# Side-chain replacements in a minibinder against YbeY

The target is endoribonuclease YbeY from Gammaproteobacteria.

Target sequence: MSIELDIQQAELLSDWSLTNVVQQMLDDLLQQLQAEQTYVCAVCLVDEATSAEMNNQYRHKQGATNILSFPYEAMPGVETNLLGDLIICAEVVLAEASAQNKTLEQHMSHLLVHGVLHLLGYDHVTDEQAEIMEQLEIATLAKAGFPNPYLQIDH

Starting binder sequence: QNYSNFYLSGFSPRGRLSLRYLSLIRGALKKLEESKDPKEREELEKQIEEYREGFLEELEEIREERKKQ

Predicted starting complex, target first:
């Protein structure tokens, strides 16, 4: 089972590209979760203004955010492989990676795993949900050679 | 599970396609649910299937266009 990422506006984050390691990491996640088919997910890079507008419109929060997840609702009577859209703010991601002493690949890889899990219906509203989701993220990233994204930087 | 807004992105080609056909299909399904006229019901069922087929056809067209890029 696999996931096809359709990267849109990639020029907004030119120092990042989808590598074979990250592609395999996401495919392994879907296989672990026993996905029945190949999914398609759009990954849309946007600027701060666009992210802020969407964050305000859909989450009623002020300012840009790192990632927004838009799962597709089932199309009545049609079986599709469309997972959803991930909207990633290039400027916020760059600032966060720098502030957290993470490489851009480390930070983007975490956001992609996080976003894909959200599109698959995982959530972190309760502490139990958050623990399940975080453990999946940590394990998926570790298998691909990326460090635990939830560890403190000052060590 | 669905605290976020569904189908509101409209930002990607597949997202915009999904929003359009979901609106068309749900609208026709609602009319079908309310209809008691057998002839009208048959026409609505046919229209719904045409929307479903159209959605899948346009989705494949997007996939083919993306492969060329």
């Amino acid at each position: 089972m696999s996931i096809e990422l359709d990267i849109q506006q990639a020029e907004l984050l030119s120092d990042w590209s989808l590598t074979n390691v990250v592609q395999q990491m996401l495919d392994d996640l879907l296989q672990q979760l026993q996905a029945e088919q190949t999914y398609v997910c759009a990954v849309c890079l946007v600027d701060e203004a666009t992210s802020a507008e969407m964050n305000n419109q859909y989450r009623h929060k002020q300012g840009a955010t790192n990632i927004l997840s838009f799962p597709y609702e089932a199309m009545p009577g049609v079986e599709t492989n469309l997972l959803g859209d991930l909207i990633i703010c290039a400027e916020v991601v760059l600032a966060e990676a720098s502030a957290q002493n993470k490489t851009l690949e480390q930070h983007m890889s975490h956001l992609l795993v996080h976003g894909v899990l959200h599109l698959l219906g995982y959530d972190h509203v309760t502490d139990e949900q958050a623990e399940i989701m975080e453990q999946l993220e940590i394990a998926t990233l570790a298998k691909a050679g990326f460090p635990n994204p939830y560890l403190q930087i000052d060590h | 599970q669905n605290y976020s807004n569904f189908y509101l992105s409209g930002f990607s080609p597949r997202g915009r396609l999904s929003l359009r056909y979901l609106s068309l299909i749900r609208g026709a399904l609602k009319k079908l649910e309310e209809s008691k006229d057998p002839k009208e019901r048959e026409e609505l069922e046919k229209q719904i299937e045409e929307y479903r087929e159209g959605f899948l056809e346009e989705l494949e067209e997007i996939r083919e266009e993306r492969k060329k890029q």

All structures and binding effects described here are computed predictions, not measurements.

## Q1L/L8S

Binder loop residues Q1 and L8 only graze the target, at D123 and Y58 respectively. With both replaced, the design scores far below its parent, the starting binder. No reliable pose emerges, and such faint original contacts do not explain the loss.

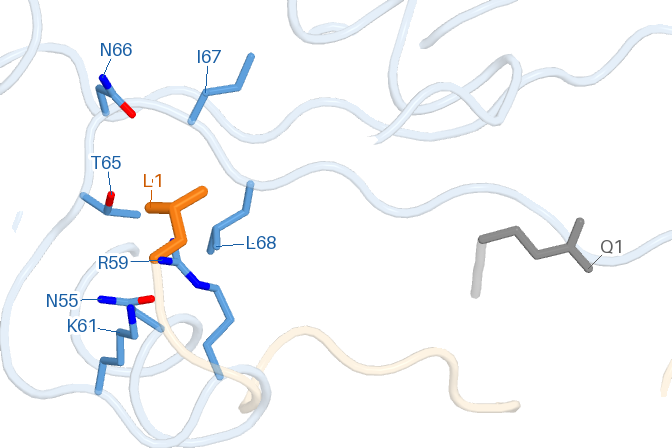
Q1L, overlaid on the parent's pose near target N55, R59 and K61, with the old side chain gray, the new one orange and target residues blue. Only one of the repeated predictions is pictured each time, with dashes for its possible hydrogen bonds; the discussion ignores those that don't recur across predictions.

## R26K/R52V

On the binder's first helix, R26 forms a salt bridge with target E73. On the second, R52 hydrogen-bonds to the backbone of target P76 and lies against G77 and V78. Replacing both brings a large predicted loss and leaves the pose uncertain. Lysine keeps the positive charge, whereas valine cannot donate a side-chain hydrogen bond, making position 52 the likelier cause.

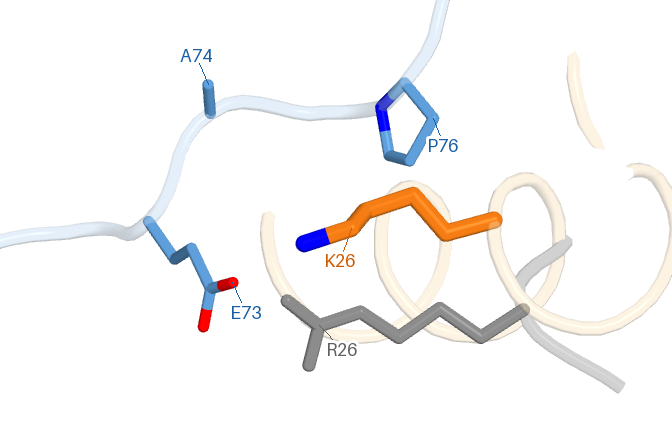
R26K, overlaid on the parent's pose beside target E73, A74 and P76.

## S9P/R14I

Binder loop residue S9 touches target F70 and hydrogen-bonds to D85. R14, on the first helix, pairs with target D6 and contacts V40 and L82. Predicted binding is stronger, and this design becomes the parent.

P9 has no consistent partner, while I14 rests against target Y72 and L82. Binder S12 gains a backbone hydrogen bond to target D85, P13 meets target Q8, and R63 pairs with target E4, although F6 leaves target P71. Proline may stiffen the loop and isoleucine may suit its nonpolar neighbors, but their contributions cannot be separated.

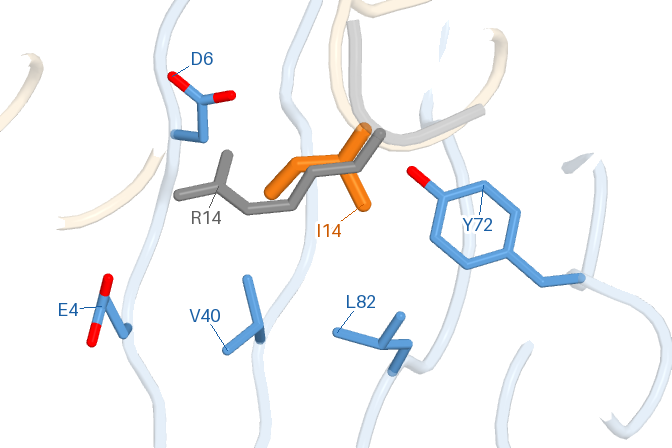
R14I among target D6, V40, Y72 and L82.

## F11M/S12D

In the binder loop, F11 lies against target M54 and I87, while S12 hydrogen-bonds to Y72 and D85. The design scores far below the parent. M11 finds no stable contact. D12 hydrogen-bonds to target Q8 and Y72 but brings a negative charge close to D6 and D85. Repulsion and lost aromatic packing probably both contribute.

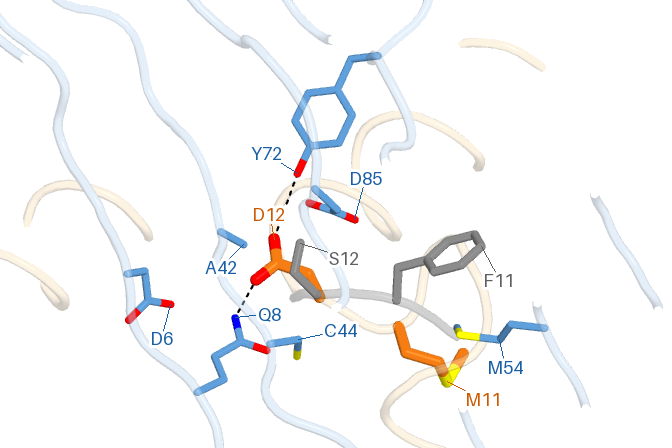
F11M/S12D with target D6, Q8, M54, Y72 and D85.

## L8V/R20Y

Neither L8 in the binder loop nor R20 on the first helix has a lasting target contact in the parent. Predicted binding is essentially unchanged, and the parent is kept. V8 reaches target Y72 and Y20 remains unengaged, suggesting some tolerance at these peripheral positions.

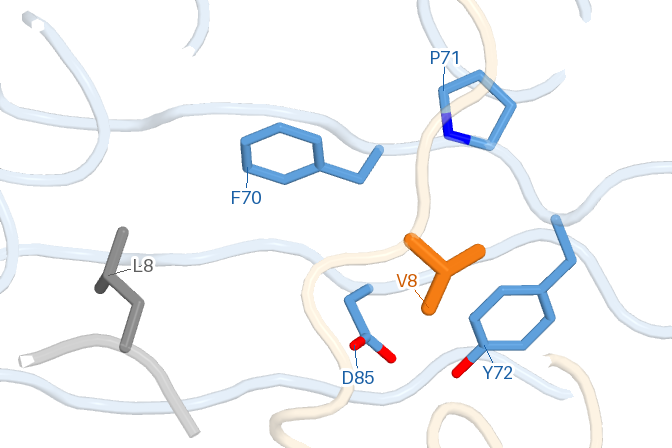
L8V near target F70, Y72 and D85, with the parent overlaid on the new pose.

## L8V/F11L

The same replacement of the unengaged binder L8 now accompanies one at F11, whose ring touches target M54 and I87. This pair is expected to hurt. The pose shifts: V8 meets target M54, L11 contacts M54, F70 and D85, and binder P13 leaves target Q8. Since L8V was tolerated alongside R20Y, F11L is the likelier cause. Leucine is hydrophobic but may fit less well than a flat ring.

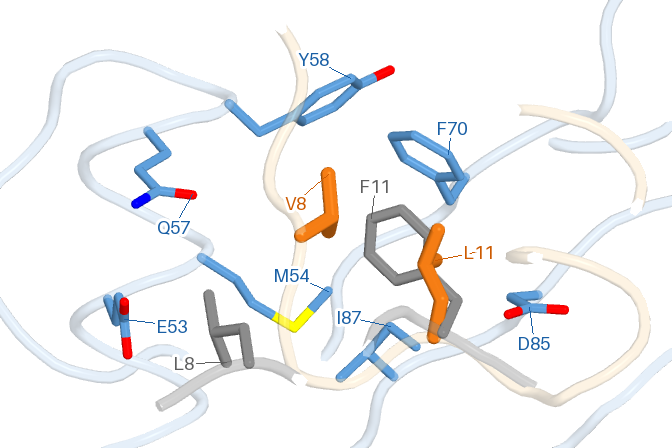
L8V/F11L near target M54, F70, D85 and I87.

## R52N/R63Y

Both arginines sit on the binder's second helix. R52 holds the target's P76–V78 loop, and R63 pairs with target E4 and touches V40. Predicted binding is much weaker.

N52 retains only the V78 contact, probably being too short to reach the P76 backbone. Y63 keeps V40 and trades the salt bridge for a hydrogen bond to target N81. Binder L8 gains target F70, while L22 loses target E73. Either replacement could be responsible.

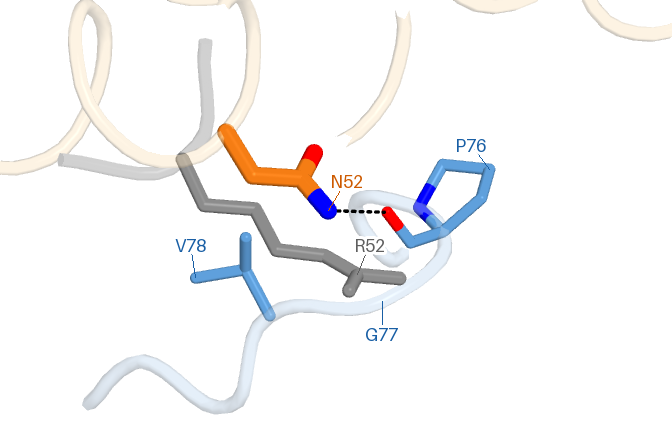
R52N beside target P76, G77 and V78.

## R52L/L56V

Binder R52 bonds to the backbone of target P76, and L56, one helical turn away, shares its contact with V78. The result is a large predicted loss, with no dependable pose. Leucine cannot supply arginine's hydrogen bond, and valine is shorter and less helix-friendly than leucine, so both may loosen the hold on this target loop.

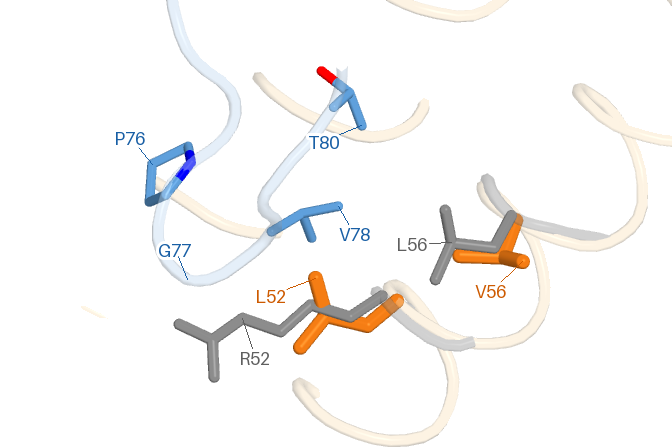
R52L/L56V, overlaid on the parent's pose near target P76, G77, V78 and T80.

## L8W/R52I

Binder L8 has no regular partner, whereas R52 engages target P76, G77 and V78. This design falls far below the parent in score and cannot be placed with confidence. Isoleucine's inability to bond to the target backbone is a plausible cause, though the bulky tryptophan may also disturb the binder loop.

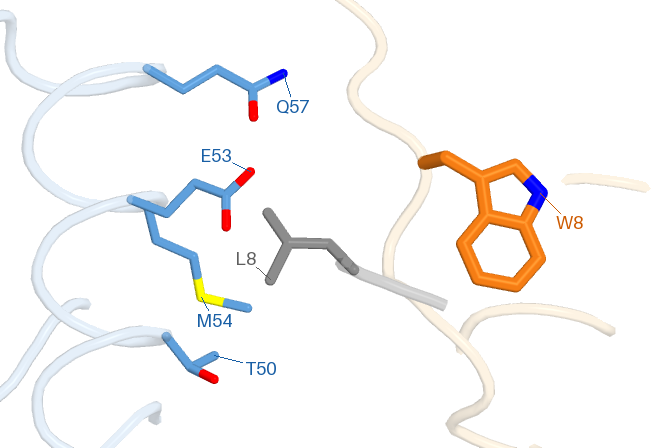
L8W, overlaid on the parent's pose near target T50, E53, M54 and Q57.

## Y7H/R52W

Binder loop residue Y7 makes no sustained target contact, while R52 lies along the target's P76–V78 loop. Replacing them is expected to hurt greatly, and the pose is unresolved. Tryptophan has a hydrogen-bond donor but lacks arginine's flexibility and charge. The repeated losses at position 52 suggest a preference for arginine, although each involves a second replacement.

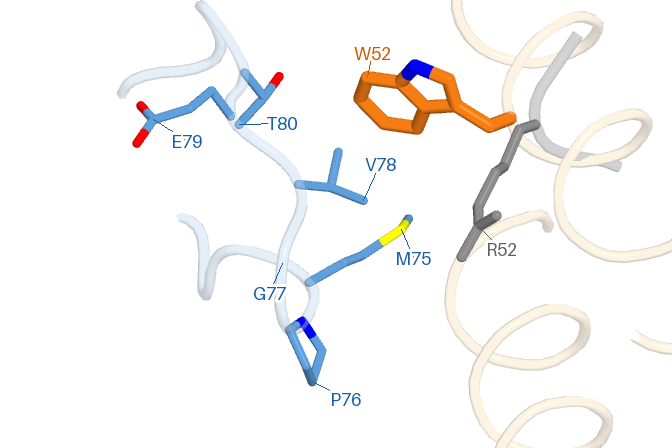
R52W near target M75, P76, G77 and V78.

## F11K/S12M

Binder F11 supplies nonpolar contact with target M54 and I87, and S12 supplies hydrogen bonds to Y72 and D85. Predicted binding is far weaker. The binder adopts a different pose, with K11 unengaged and M12 just brushing target Y58. Putting a charge on a hydrophobic patch while removing the neighboring hydroxyl probably unseats the loop.

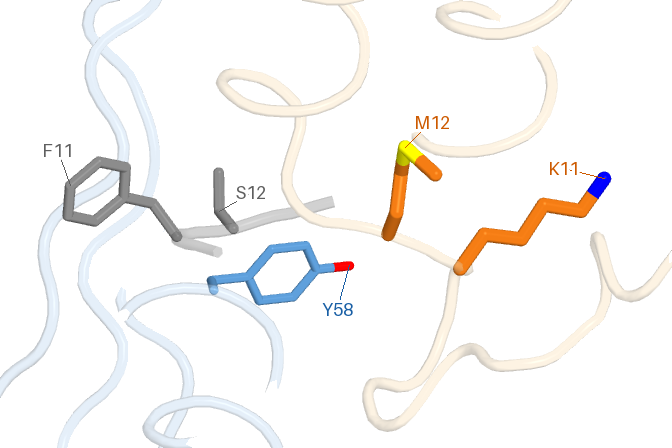
F11K/S12M near target Y58, with the parent overlaid on the new pose.

## F55Y/R63A

On the binder's second helix, F55 lies against target M75, V78 and T80, while R63 pairs with E4 and touches V40. The replacements give a predicted gain, and this design becomes the parent.

Y55 keeps the same partners, and A63 has no persistent contact, so the contacts do not explain the gain. Tyrosine preserves the ring and alanine favors helices, but neither can be credited alone. The salt bridge from position 63 appears dispensable here.

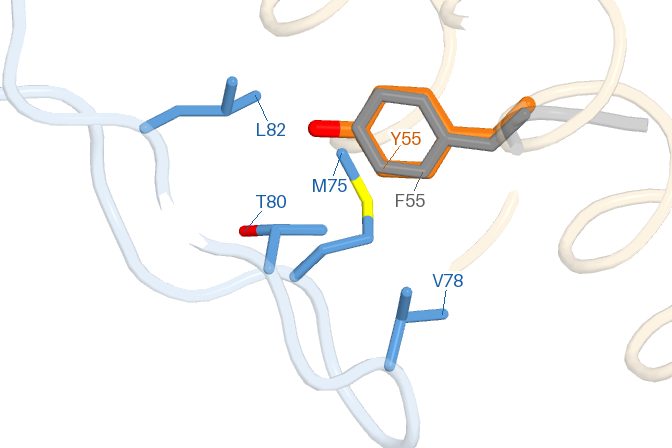
F55Y among target M75, V78, T80 and L82.

## Y7L/S12K

Binder Y7 skims target Y58 and F70, while S12 bonds to Y72 and, through both side chain and backbone, to D85. The design scores far below the new parent and has no trustworthy pose. Lysine might seem suited to the nearby aspartates, but acidic, nonpolar and basic replacements at position 12 have all accompanied large predicted losses. Serine's small size and hydroxyl may matter more than charge.

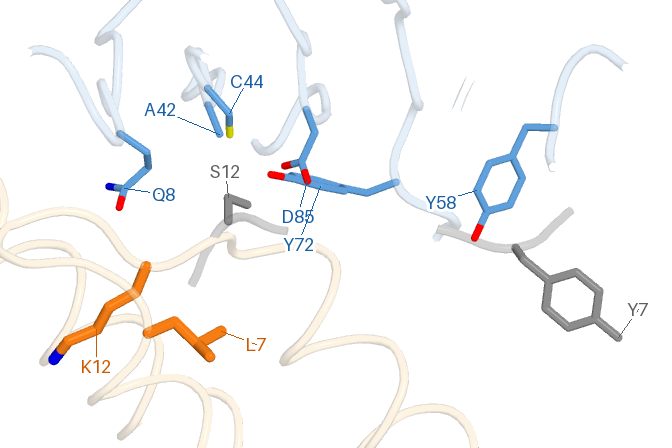
Y7L/S12K, overlaid on the parent's pose near target Y58, Y72 and D85.

## L59Y/R66E

Along the binder's second helix, L59 contacts target L82, and R66 forms salt bridges with E4 and D6. A large predicted loss follows, with no convincing placement of the binder. Glutamate would face two like charges, a likely penalty, and tyrosine may also crowd L82.

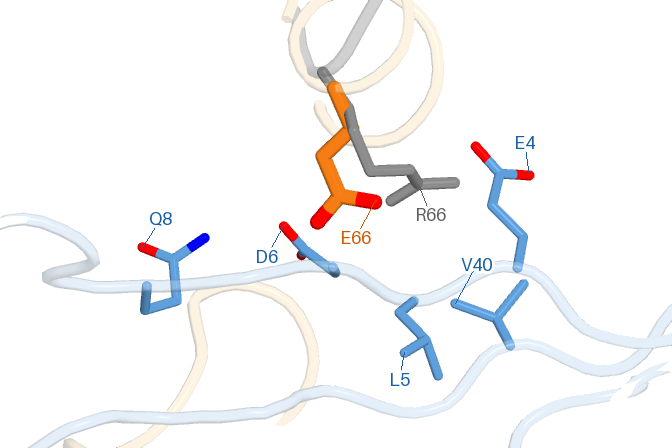
R66E, overlaid on the parent's pose near target E4, D6 and Q8.

## L8I/P13N

In this parent, binder L8 touches target F70, and P13, at the start of the first helix, rests on Q8. Predicted binding is weaker. I8 contacts target Y58 instead, N13 hydrogen-bonds to Q8, and binder R66 loses its packing against target E4. The new hydrogen bond may not repay the loss of proline's rigidity, though L8I could contribute too.

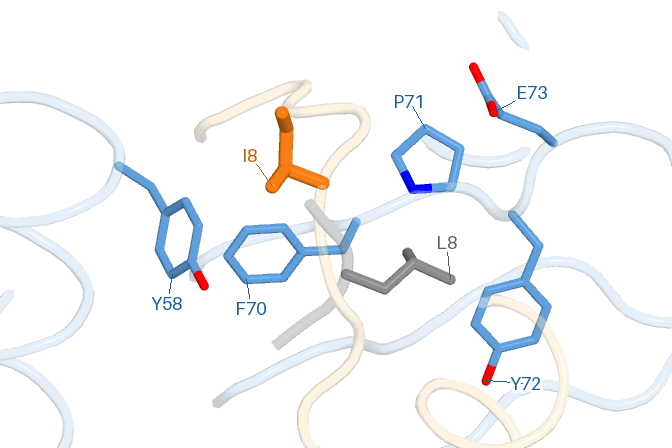
L8I near target Y58, F70 and Y72.

## F11Y/L22Y

Binder F11 now nestles among target Q9, C44, V46, M54 and I87, while L22 on the first helix touches E73 and M75. The design scores below the parent, which is retained.

Y11 keeps target C44, V46 and M54 but exchanges Q9 and I87 for T50, and Y22 adds P76. Binder Y7 gains a backbone hydrogen bond to target Y58, and P9 meets M54. However, binder S12 loses its backbone bond to target D85, R26 its salt bridge with E73, and R66 its packing against E4. The added hydroxyl at position 11 or the extra bulk at 22 may displace these contacts.

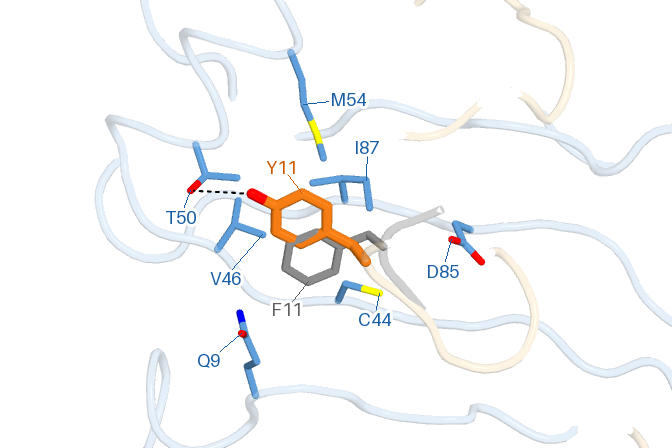
F11Y among target C44, V46, T50, M54 and I87.

## The best design and what YbeY favors

The best design carries S9P/R14I/F55Y/R63A. It scores far above the starting binder, and its modelled interface is confident.

Final binder sequence: QNYSNFYLPGFSPIGRLSLRYLSLIRGALKKLEESKDPKEREELEKQIEEYREGYLEELEEIAEERKKQ

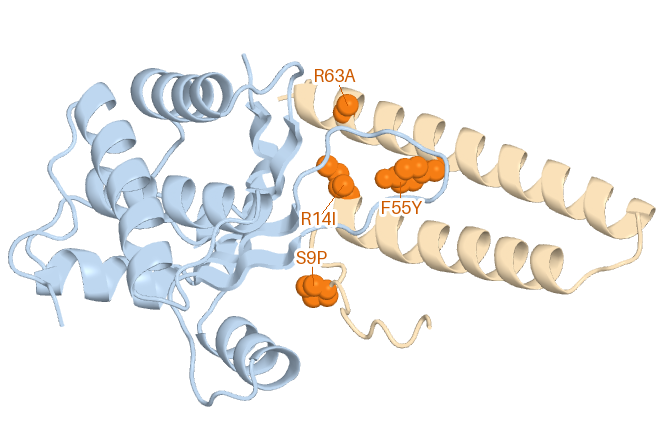
The final complex, with the target pale blue, the binder pale orange and the replaced side chains as orange spheres.

In the binder loop, the predictions favor phenylalanine at 11 against target C44, V46, M54 and I87, and a small serine at 12 bonding to Y72 and D85. Prolines at 9 and 13 and isoleucine at 14 complete this region, touching target Y58, Q8 and Y72 respectively.

The target's M75–L82 stretch is met by largely hydrophobic side chains: binder Y21, L22, I25, L29, Y55, L56 and L59. Arginines provide the polar anchors, with binder R52 bonding to the target's P76 backbone, R26 pairing with E73, and R66 with E4 and D6. Position 63 can be a simple alanine.

Because the replacements come in pairs, these preferences remain inferences. The predictions argue against exchanging F11 even for similar residues, enlarging or charging S12, giving up R52, and placing acidic side chains near target E4, D6 or D85.